Shaping a nanobody against a Bacteroides NusG-like protein

A glutamine projects from a helix of the target, a NusG-like N-terminal domain-containing protein from Bacteroides. A glutamate, a leucine and a serine share that helix, and loops and two tryptophans lie nearby. The binder is a nanobody, numbered sequentially along its chain rather than by an antibody scheme.

The target: MNTNERPEMTEKQSCHWYLAFTASRAEQRVKQELDQRKVRNYLPLRKITYQWQGRSREALCPQIARCVLIWTSLSDIRQLSGISGLIIPQNIWDYRVPEWQVESYQLLFSQMDTAVEWIPDCLESATMVRVTGGPLTGLVGELDTSDTGFRIRIRFHSMGCFRVAVPEEWIEKF

The starting nanobody: EVQLVESGGGVVQPGGSLRLSCVASRIDFSKITMAWYRQTPGNQRDWLATIFSSGKTLYADSVKGRFTVSRDNAKNTVYLQMNSLRPEDTALYYCRDLNDGYWGQGTLVTVSS

Folding the sequences together gives this model.
Amino acid sequence: MNTNERPEMTEKQSCHWYLAFTASRAEQRVKQELDQRKVRNYLPLRKITYQWQGRSREALCPQIARCVLIWTSLSDIRQLSGISGLIIPQNIWDYRVPEWQVESYQLLFSQMDTAVEWIPDCLESATMVRVTGGPLTGLVGELDTSDTGFRIRIRFHSMGCFRVAVPEEWIEKF
Amino acid sequence: EVQLVESGGGVVQPGGSLRLSCVASRIDFSKITMAWYRQTPGNQRDWLATIFSSGKTLYADSVKGRFTVSRDNAKNTVYLQMNSLRPEDTALYYCRDLNDGYWGQGTLVTVSS
Repeated sequence: MNTNERPEMTEKQSCHWYLAFTASRAEQRVKQELDQRKVRNYLPLRKITYQWQGRSREALCPQIARCVLIWTSLSDIRQLSGISGLIIPQNIWDYRVPEWQVESYQLLFSQMDTAVEWIPDCLESATMVRVTGGPLTGLVGELDTSDTGFRIRIRFHSMGCFRVAVPEEWIEKF
Repeated sequence: EVQLVESGGGVVQPGGSLRLSCVASRIDFSKITMAWYRQTPGNQRDWLATIFSSGKTLYADSVKGRFTVSRDNAKNTVYLQMNSLRPEDTALYYCRDLNDGYWGQGTLVTVSS
């Protein structure tokens, strides 16, 4: 069964999450084009409030500059390279993101009051932990114990980590 | 373009139940992660529950065991079953598309005797 030639063709046609990139400040335009083509994508945004001419204004900004996650197949992703501002890595197969990691990002960024820090070059591995309480219950990451408290690091491919504070009583090593 | 419409809110006595619905239009619902939030006057929206496209569910501690989120992809609908309602559950309830960031308009739930 699994040694059959059909599994290879199915894998190129199978959909997965892939990390793609965008030109500077093109994230939302690329997302809009993907949406128009009915291509599943995830662009985590955050709301920023600012003052303009004495009034509060709101804007949406990407959580991570120049990144977008795309649910597509290897056979289909090359046709997306025509989207203005979308940058598909030559070695796109190395940019596959497991669904559980995308779910972790969605959980993390769904929390309106949670401050999330971006740490580039997050190279050190650490003890794996699970969050057992509060709004981030179920989040899996790496423990980052600093003199400023207990934090959990959530890797974003090879680009860096998101870091979030979690009370010690909600952290379980495993 | 994308519209999320909540319904099913109303007035109920403490201990009662309500089922909220959120219907999505103009999106392929089967690969969208959806969440429910609520908001009381003067406060930020509080996250309540998430249902991932995989079918996994997560709940805030304040509603775990009382609220159940589910989805019907054929109808582009997510549900929030609310049981054992308390006066502090009184709020405006929103659904949210976590992939795209869209919010619904909200449906009001009032729990009072």

Every structure and effect here comes from computer prediction, not measurement. Each mutant is made from the baseline, the best design so far, and compared with it. Mutations are always in the binder.

Would D28N/S53P/R96K tighten or loosen the grip on the target? Asp28 in CDR1 has no steady partner, Ser53 in CDR2 grazes the target's Glu99, and Arg96 in CDR3 brushes its Phe109, Ser110 and Met112. The prediction is a much looser grip, with no reliable binding arrangement. Proline may strain CDR2, but the three mutations cannot be judged separately.

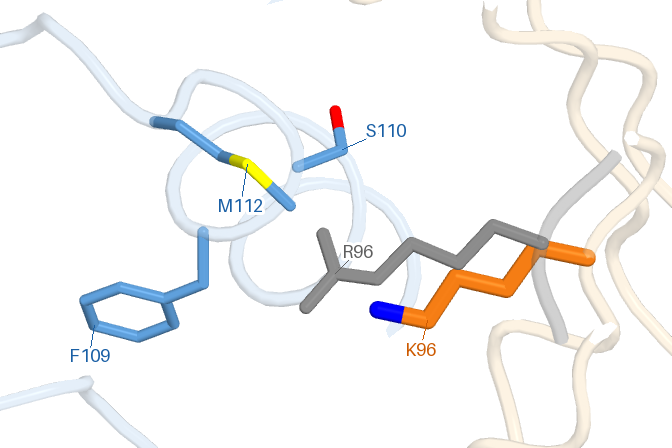
R96K beside Phe109, Ser110 and Met112, with the old side chain gray, the new one orange and target residues blue. Here and below, any dashes link polar atoms that lie close in one sampled model; some don't hold up in repeat predictions, and the text doesn't count them.

What's the likely effect of K31Y? Lys31 in CDR1 rests against the target's Arg40 and Trp71, and its backbone hydrogen-bonds to Arg40. Likely a gain in binding, so Tyr31 joins the baseline. It keeps both Arg40 contacts but loses Trp71. An aromatic ring can lie favorably against arginine, though the contacts alone don't explain the gain.

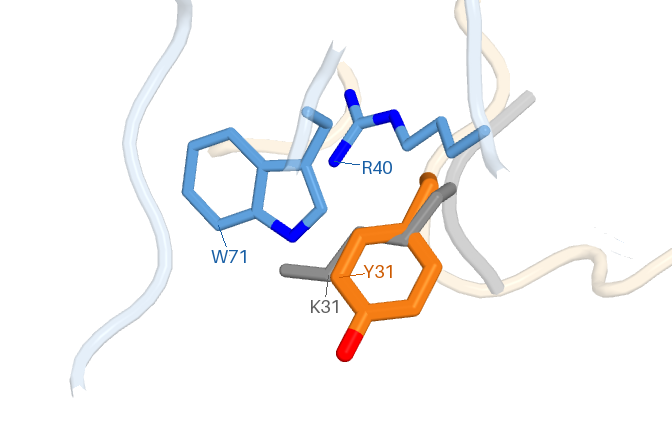
K31Y with the target's Arg40 and Trp71.

What does T33H do to binding? Thr33 in CDR1 hydrogen-bonds to the target's Gln106, the helix glutamine. It is predicted to weaken binding sharply, and the model cannot place the nanobody with confidence. Histidine can form hydrogen bonds too, but its ring is probably too bulky here.

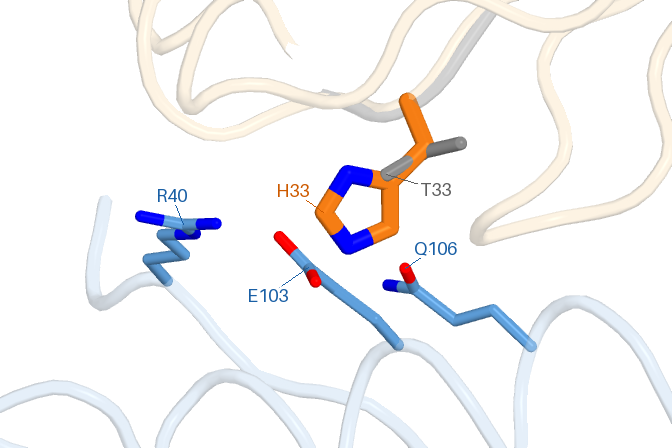
T33H, laid onto the baseline's pose, with the target's Arg40, Glu103 and Gln106.

Would Y31Q tighten or loosen the grip? Tyr31 lies against the target's Arg40 and bonds to it through the backbone. Loosen it greatly, in the model, which finds no dependable complex. Glutamine could make the same backbone bond, so the side chain evidently matters, perhaps because an amide packs less well than tyrosine's ring or lysine's long stem.

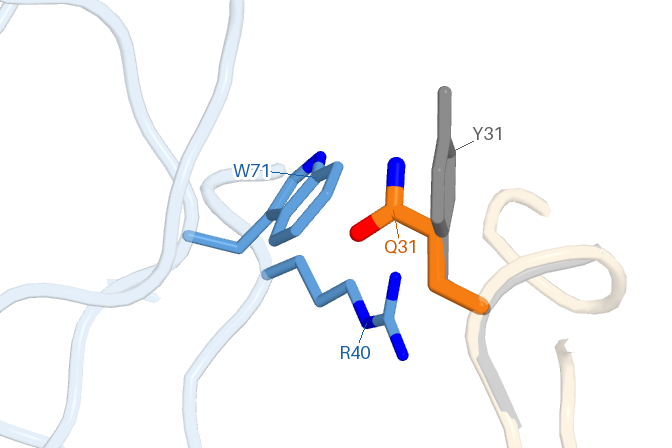
Y31Q, overlaid on the baseline's pose, with the target's Arg40 and Trp71.

What's the likely effect of T33S/K56R/L58V? Thr33 bonds to the target's Gln106. In CDR2, Lys56 only skims its Glu103 in this baseline, while Leu58 sits against its Leu107 and Gly138. Likely a gain in binding, and all three mutations carry forward. Ser33 keeps the Gln106 bond, Arg56 forms a salt bridge with Glu103 and a hydrogen bond to the Gly138 backbone, and Val58 meets Thr137 and Gly138. Elsewhere, the binder's Ser53 loses a bond to Arg40 and its Trp103 leaves Met112. Arginine's reach may help, but the credit belongs to the set.

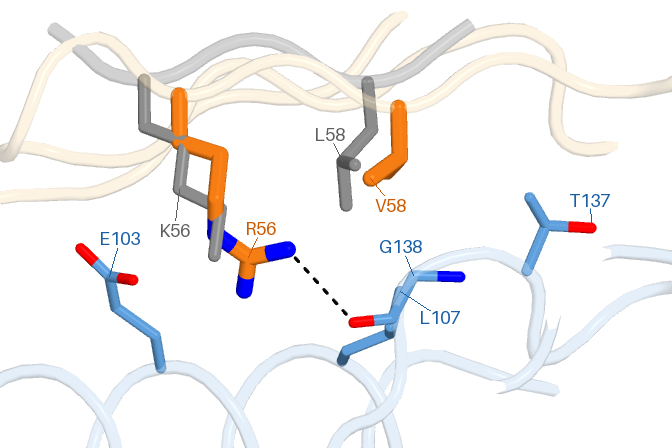
L58V and K56R with the target's Glu103, Leu107, Thr137 and Gly138.

What does N99V do to binding? Asn99 in CDR3 touches the target's Tyr42 and hydrogen-bonds to its Gln106 and the backbone of its Asn41. It is predicted to strengthen binding greatly, and Val99 enters the baseline. Valine gives up both bonds and nestles against Tyr42 and Gln106. The binder's Asp100 loses a salt bridge to the target's own Lys31, but Tyr31 gains a hydrogen bond to Arg40, and the backbones of Tyr31 and Ser33 now bond to Gln106. A compact nonpolar group seems to suit this spot and may let CDR1 settle around the glutamine.

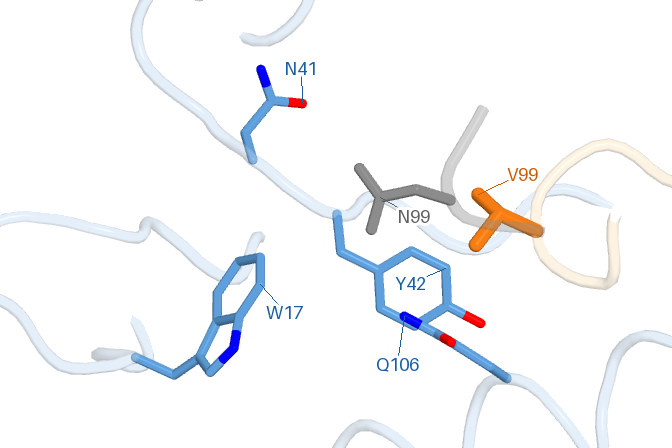
N99V with the target's Trp17, Asn41, Tyr42 and Gln106.

Would S53R tighten or loosen the grip? Ser53 now hydrogen-bonds to the target's Glu103. The expected grip is far looser, with no trustworthy placement. Opposite charges attract, but arginine probably cannot fit where a short hydroxyl already reaches the glutamate.

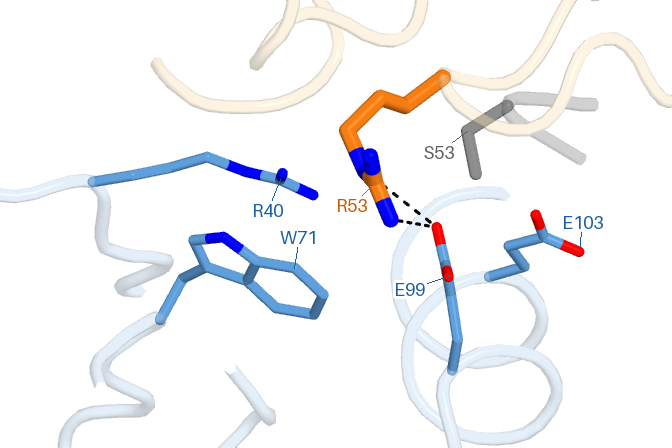
S53R with the target's Arg40, Trp71, Glu99 and Glu103.

What's the likely effect of F52Y/S54G/L98F? In CDR2, Phe52 covers the target's Glu103 and Leu107, and Ser54 bonds to Glu103 through both side chain and backbone. Leu98 in CDR3 leans on the target's Ser110. Likely a large loss in binding, and no convincing complex emerges. Glycine removes a bonding hydroxyl while the other two mutations add bulk, and any of them could be responsible.

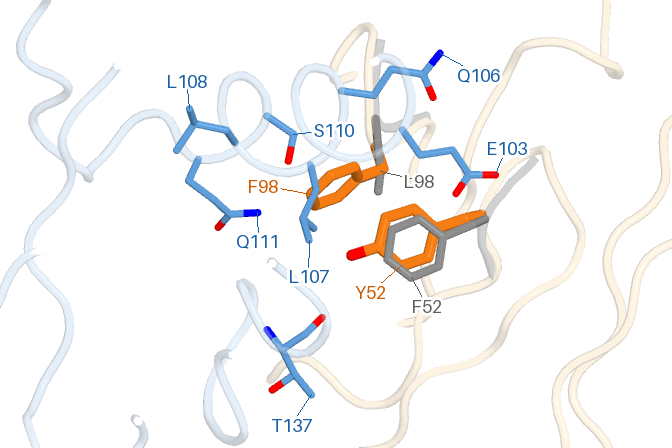
F52Y and L98F, laid onto the baseline's pose, near the target's Glu103, Gln106, Leu107 and Ser110.

What does Y31H/L98G/V99I do to binding? Tyr31 now packs against the target's Trp17, Arg40 and Trp71 and bonds to its Arg40 and Gln106. Leu98 touches Ser110, and Val99 touches Tyr42 and Gln106. Predicted binding weakens severely, leaving the nanobody's position uncertain. Glycine may leave a gap, histidine may cover too little, or isoleucine may crowd its neighbors.

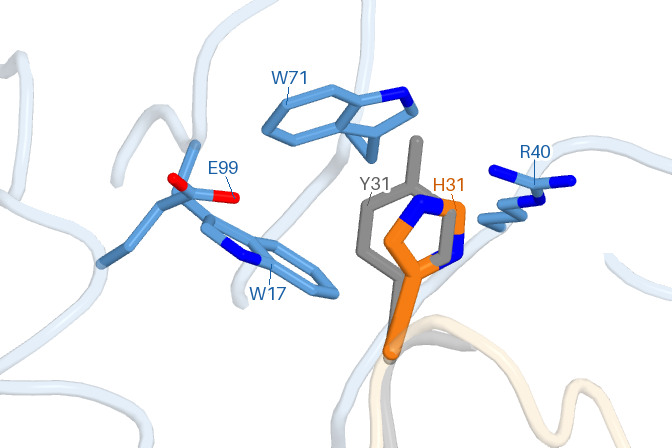
Y31H, overlaid on the baseline's pose, with the target's Trp17, Arg40, Trp71 and Glu99.

Would S54E tighten or loosen the grip? Ser54 holds the target's Glu103 with side-chain and backbone hydrogen bonds. Loosen it drastically, according to the model, which settles on no clear arrangement. The mutation replaces a hydrogen-bond donor with a negative charge beside another one, so repulsion is a plausible cause.

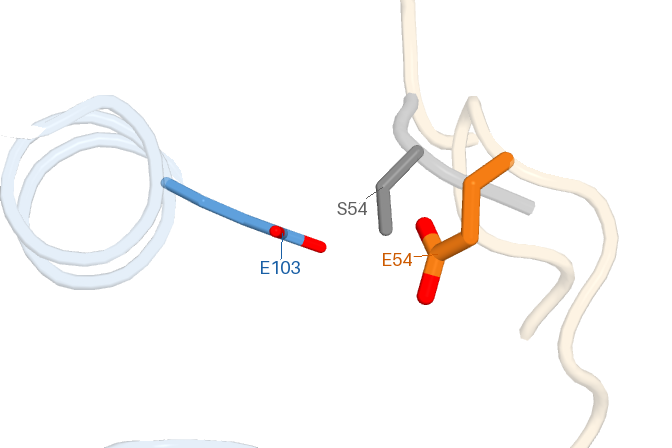
S54E beside the target's Glu103.

What's the likely effect of S33Q? Ser33 bonds to the target's Gln106 through its hydroxyl and its backbone. Likely a large loss in binding. Gln33 still bonds to Gln106 and also touches Glu103, but the backbone bonds from positions 31 and 33 to Gln106 disappear, as does the one from Ser54 to Glu103. Tyr31 reverts to holding Arg40 by its backbone, and a new bond from the framework's Tyr37 to the target's Gln111 does not compensate. As with histidine, a larger side chain seems to prevent a close approach.

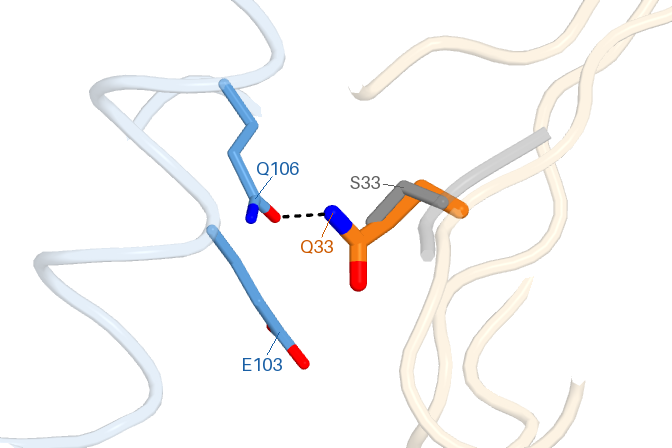
S33Q with the target's Glu103 and Gln106.

What does Y31D/R56Y/L98T do to binding? Tyr31 lies against the target's Trp17, Arg40 and Trp71, Arg56 pairs with its Glu103, and Leu98 meets its Ser110. Computed binding falls steeply, with no credible complex. The mutant removes a salt bridge and shrinks two packing side chains, so the cost may be shared.

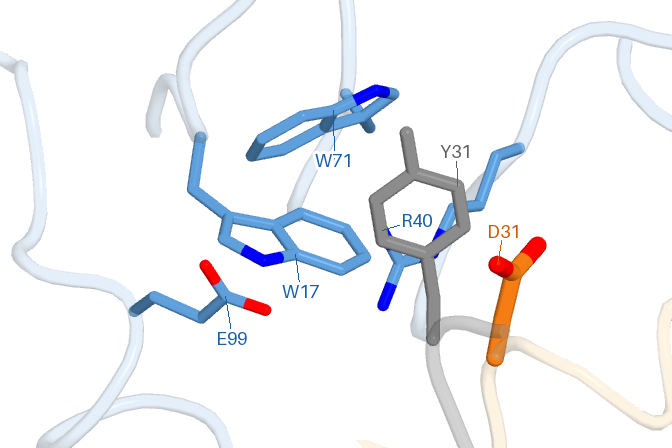
Y31D with the target's Trp17, Arg40, Trp71 and Glu99.

Would Y31K tighten or loosen the grip? It restores the starting residue where tyrosine contacts the target's Trp17, Arg40, Trp71 and Gln106. Neither, likely, and the baseline keeps Tyr31. Lysine packs against the same two tryptophans and arginine, retains the backbone bond to Gln106, and trades the Arg40 hydrogen bond for a salt bridge with the target's Glu99. The binder's Ile27 also picks up the target's Lys38. Tyrosine's earlier advantage apparently depends on the surrounding residues.

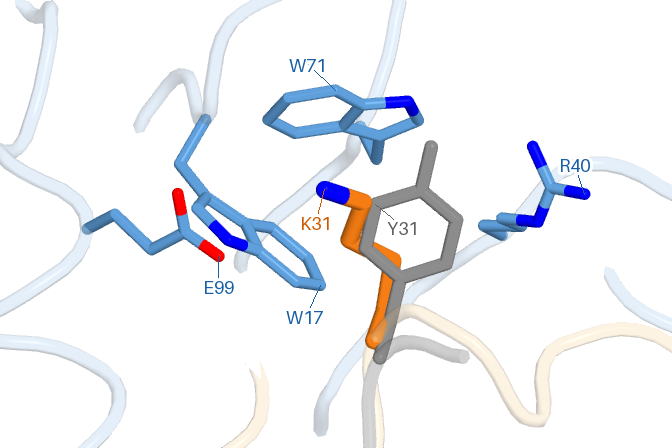
Y31K with the target's Trp17, Arg40, Trp71 and Glu99.

What's the likely effect of Y31K/F52K/V99N? Tyr31 occupies the target's tryptophan and arginine patch, Phe52 covers its Glu103 and Leu107, and Val99 sits on its Tyr42 and Gln106. Likely a heavy loss in binding, and the nanobody docks differently. Lys31 has no steady partner, Lys52 meets the target's Thr132 and the backbone of its Glu169, and Asn99 touches its Arg130. Losing two nonpolar contacts together may leave the original site too little to hold.

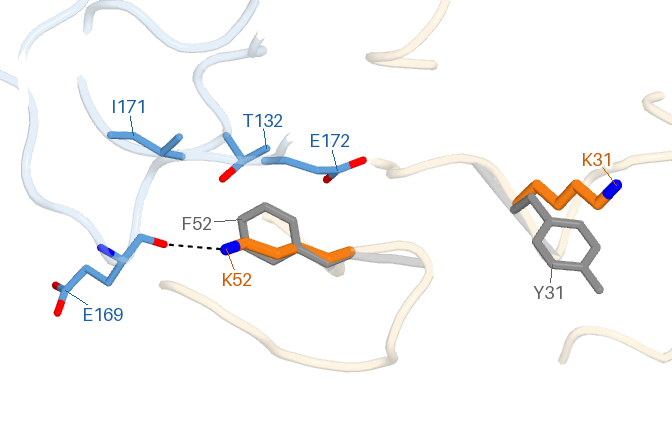
F52K and Y31K, with the old binder laid onto the new pose, near the target's Thr132, Glu169, Ile171 and Glu172.

What does Y31K/F52R/V99N do to binding? The same three residues change, including Phe52 over the target's Glu103 and Leu107. It weakens predicted binding greatly, although the nanobody stays at the site. Arg52 forms a salt bridge with Glu103 but leaves Leu107. Asn99 regains its old bonds to Asn41 and Gln106, while Lys31 rests on Arg40 and Trp71 without a backbone bond to Gln106. Undoing N99V probably contributes, and the added polar contacts do not offset the loss.

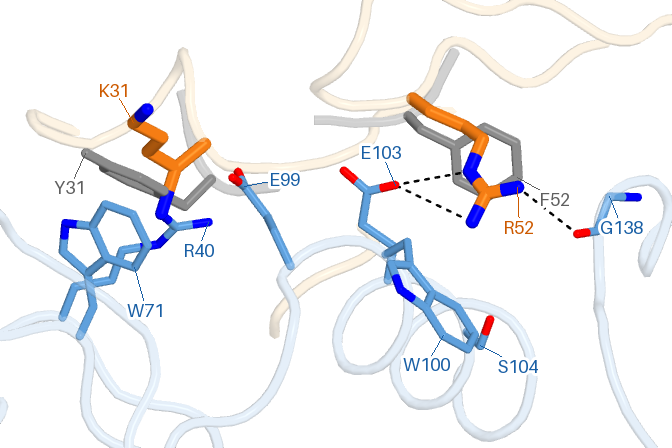
Y31K and F52R near the target's Arg40, Trp71, Glu99 and Glu103.

Would F52R alone tighten or loosen the grip? Here only the ring against the target's Glu103 and Leu107 is replaced. The modelled grip is much looser, with no reliable docking. This mutation is costly even with Val99 present, which suggests that covering the leucine matters more than offering Glu103 another positive charge.

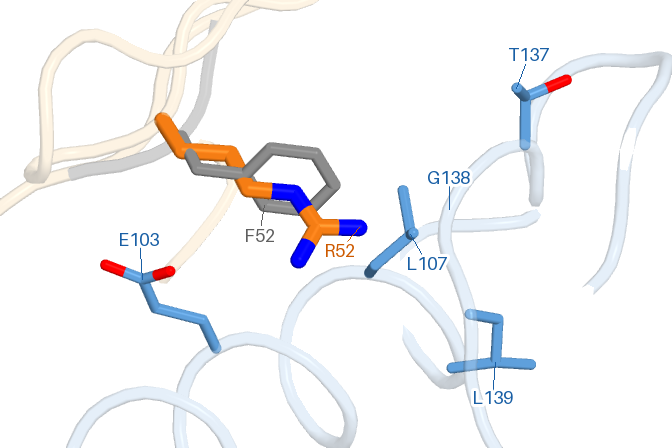
F52R with the target's Glu103, Leu107, Thr137, Gly138 and Leu139.

What's the likely effect of V58S? Val58 rests on Thr137 in a target loop. Likely no real change in binding, so valine stays. Ser58 keeps that contact and adds a hydrogen bond to the Thr137 backbone, while the binder's Asp28 comes to touch the target's Arg40. The new bond may simply balance the lost nonpolar surface.

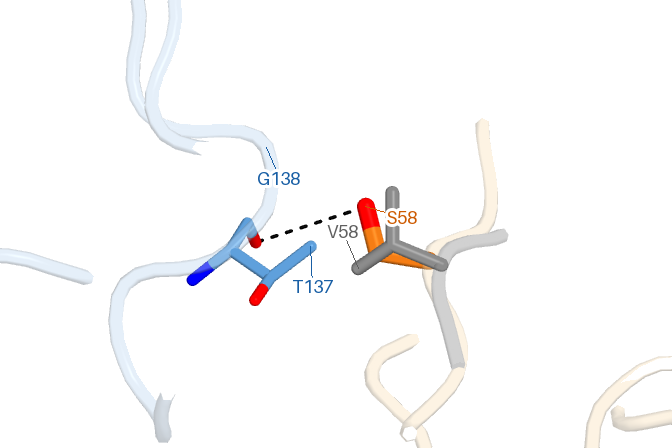
V58S with the target's Thr137 and Gly138.

The best design overall carries K31Y/T33S/K56R/L58V/N99V. It has a confidently modelled interface and is predicted to bind far better than the starting nanobody.

Its sequence: EVQLVESGGGVVQPGGSLRLSCVASRIDFSYISMAWYRQTPGNQRDWLATIFSSGRTVYADSVKGRFTVSRDNAKNTVYLQMNSLRPEDTALYYCRDLVDGYWGQGTLVTVSS

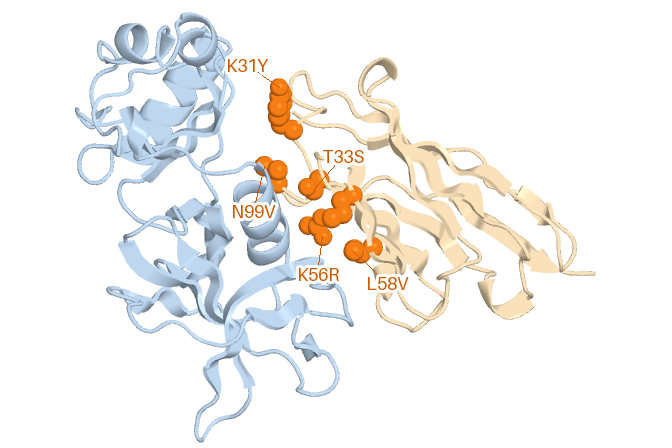
The whole final complex, with the target pale blue, the binder pale orange and the side chains that differ from the start as orange spheres.

The predictions favor a binder that closes around the target's Gln106 and Glu103. At Gln106, they favor backbone bonds from binder positions 31 and 33, a small hydroxyl side chain at 33, and valine at 99, which also packs on the target's Tyr42. At Glu103, they favor serines at 53 and 54, with phenylalanine at 52 extending over the target's Leu107. Arg56 adds a salt bridge, though it was never tested alone.

Position 31 needs to cover the target's Trp17, Arg40 and Trp71, which tyrosine and lysine do about equally well in the final setting. Position 58 accepts valine or serine. The binder's Arg96 and Leu98 meet the target's Ser110, and its framework Trp47 lies on Gly134, Pro135 and Thr137, but their individual worth is untested.

The predictions argue against glutamine at 31, bulk at 33, arginine at 52 or 53, glutamate at 54 and asparagine at 99. On this surface, they favor a close fit over an extra charge or side-chain hydrogen bond that disturbs it.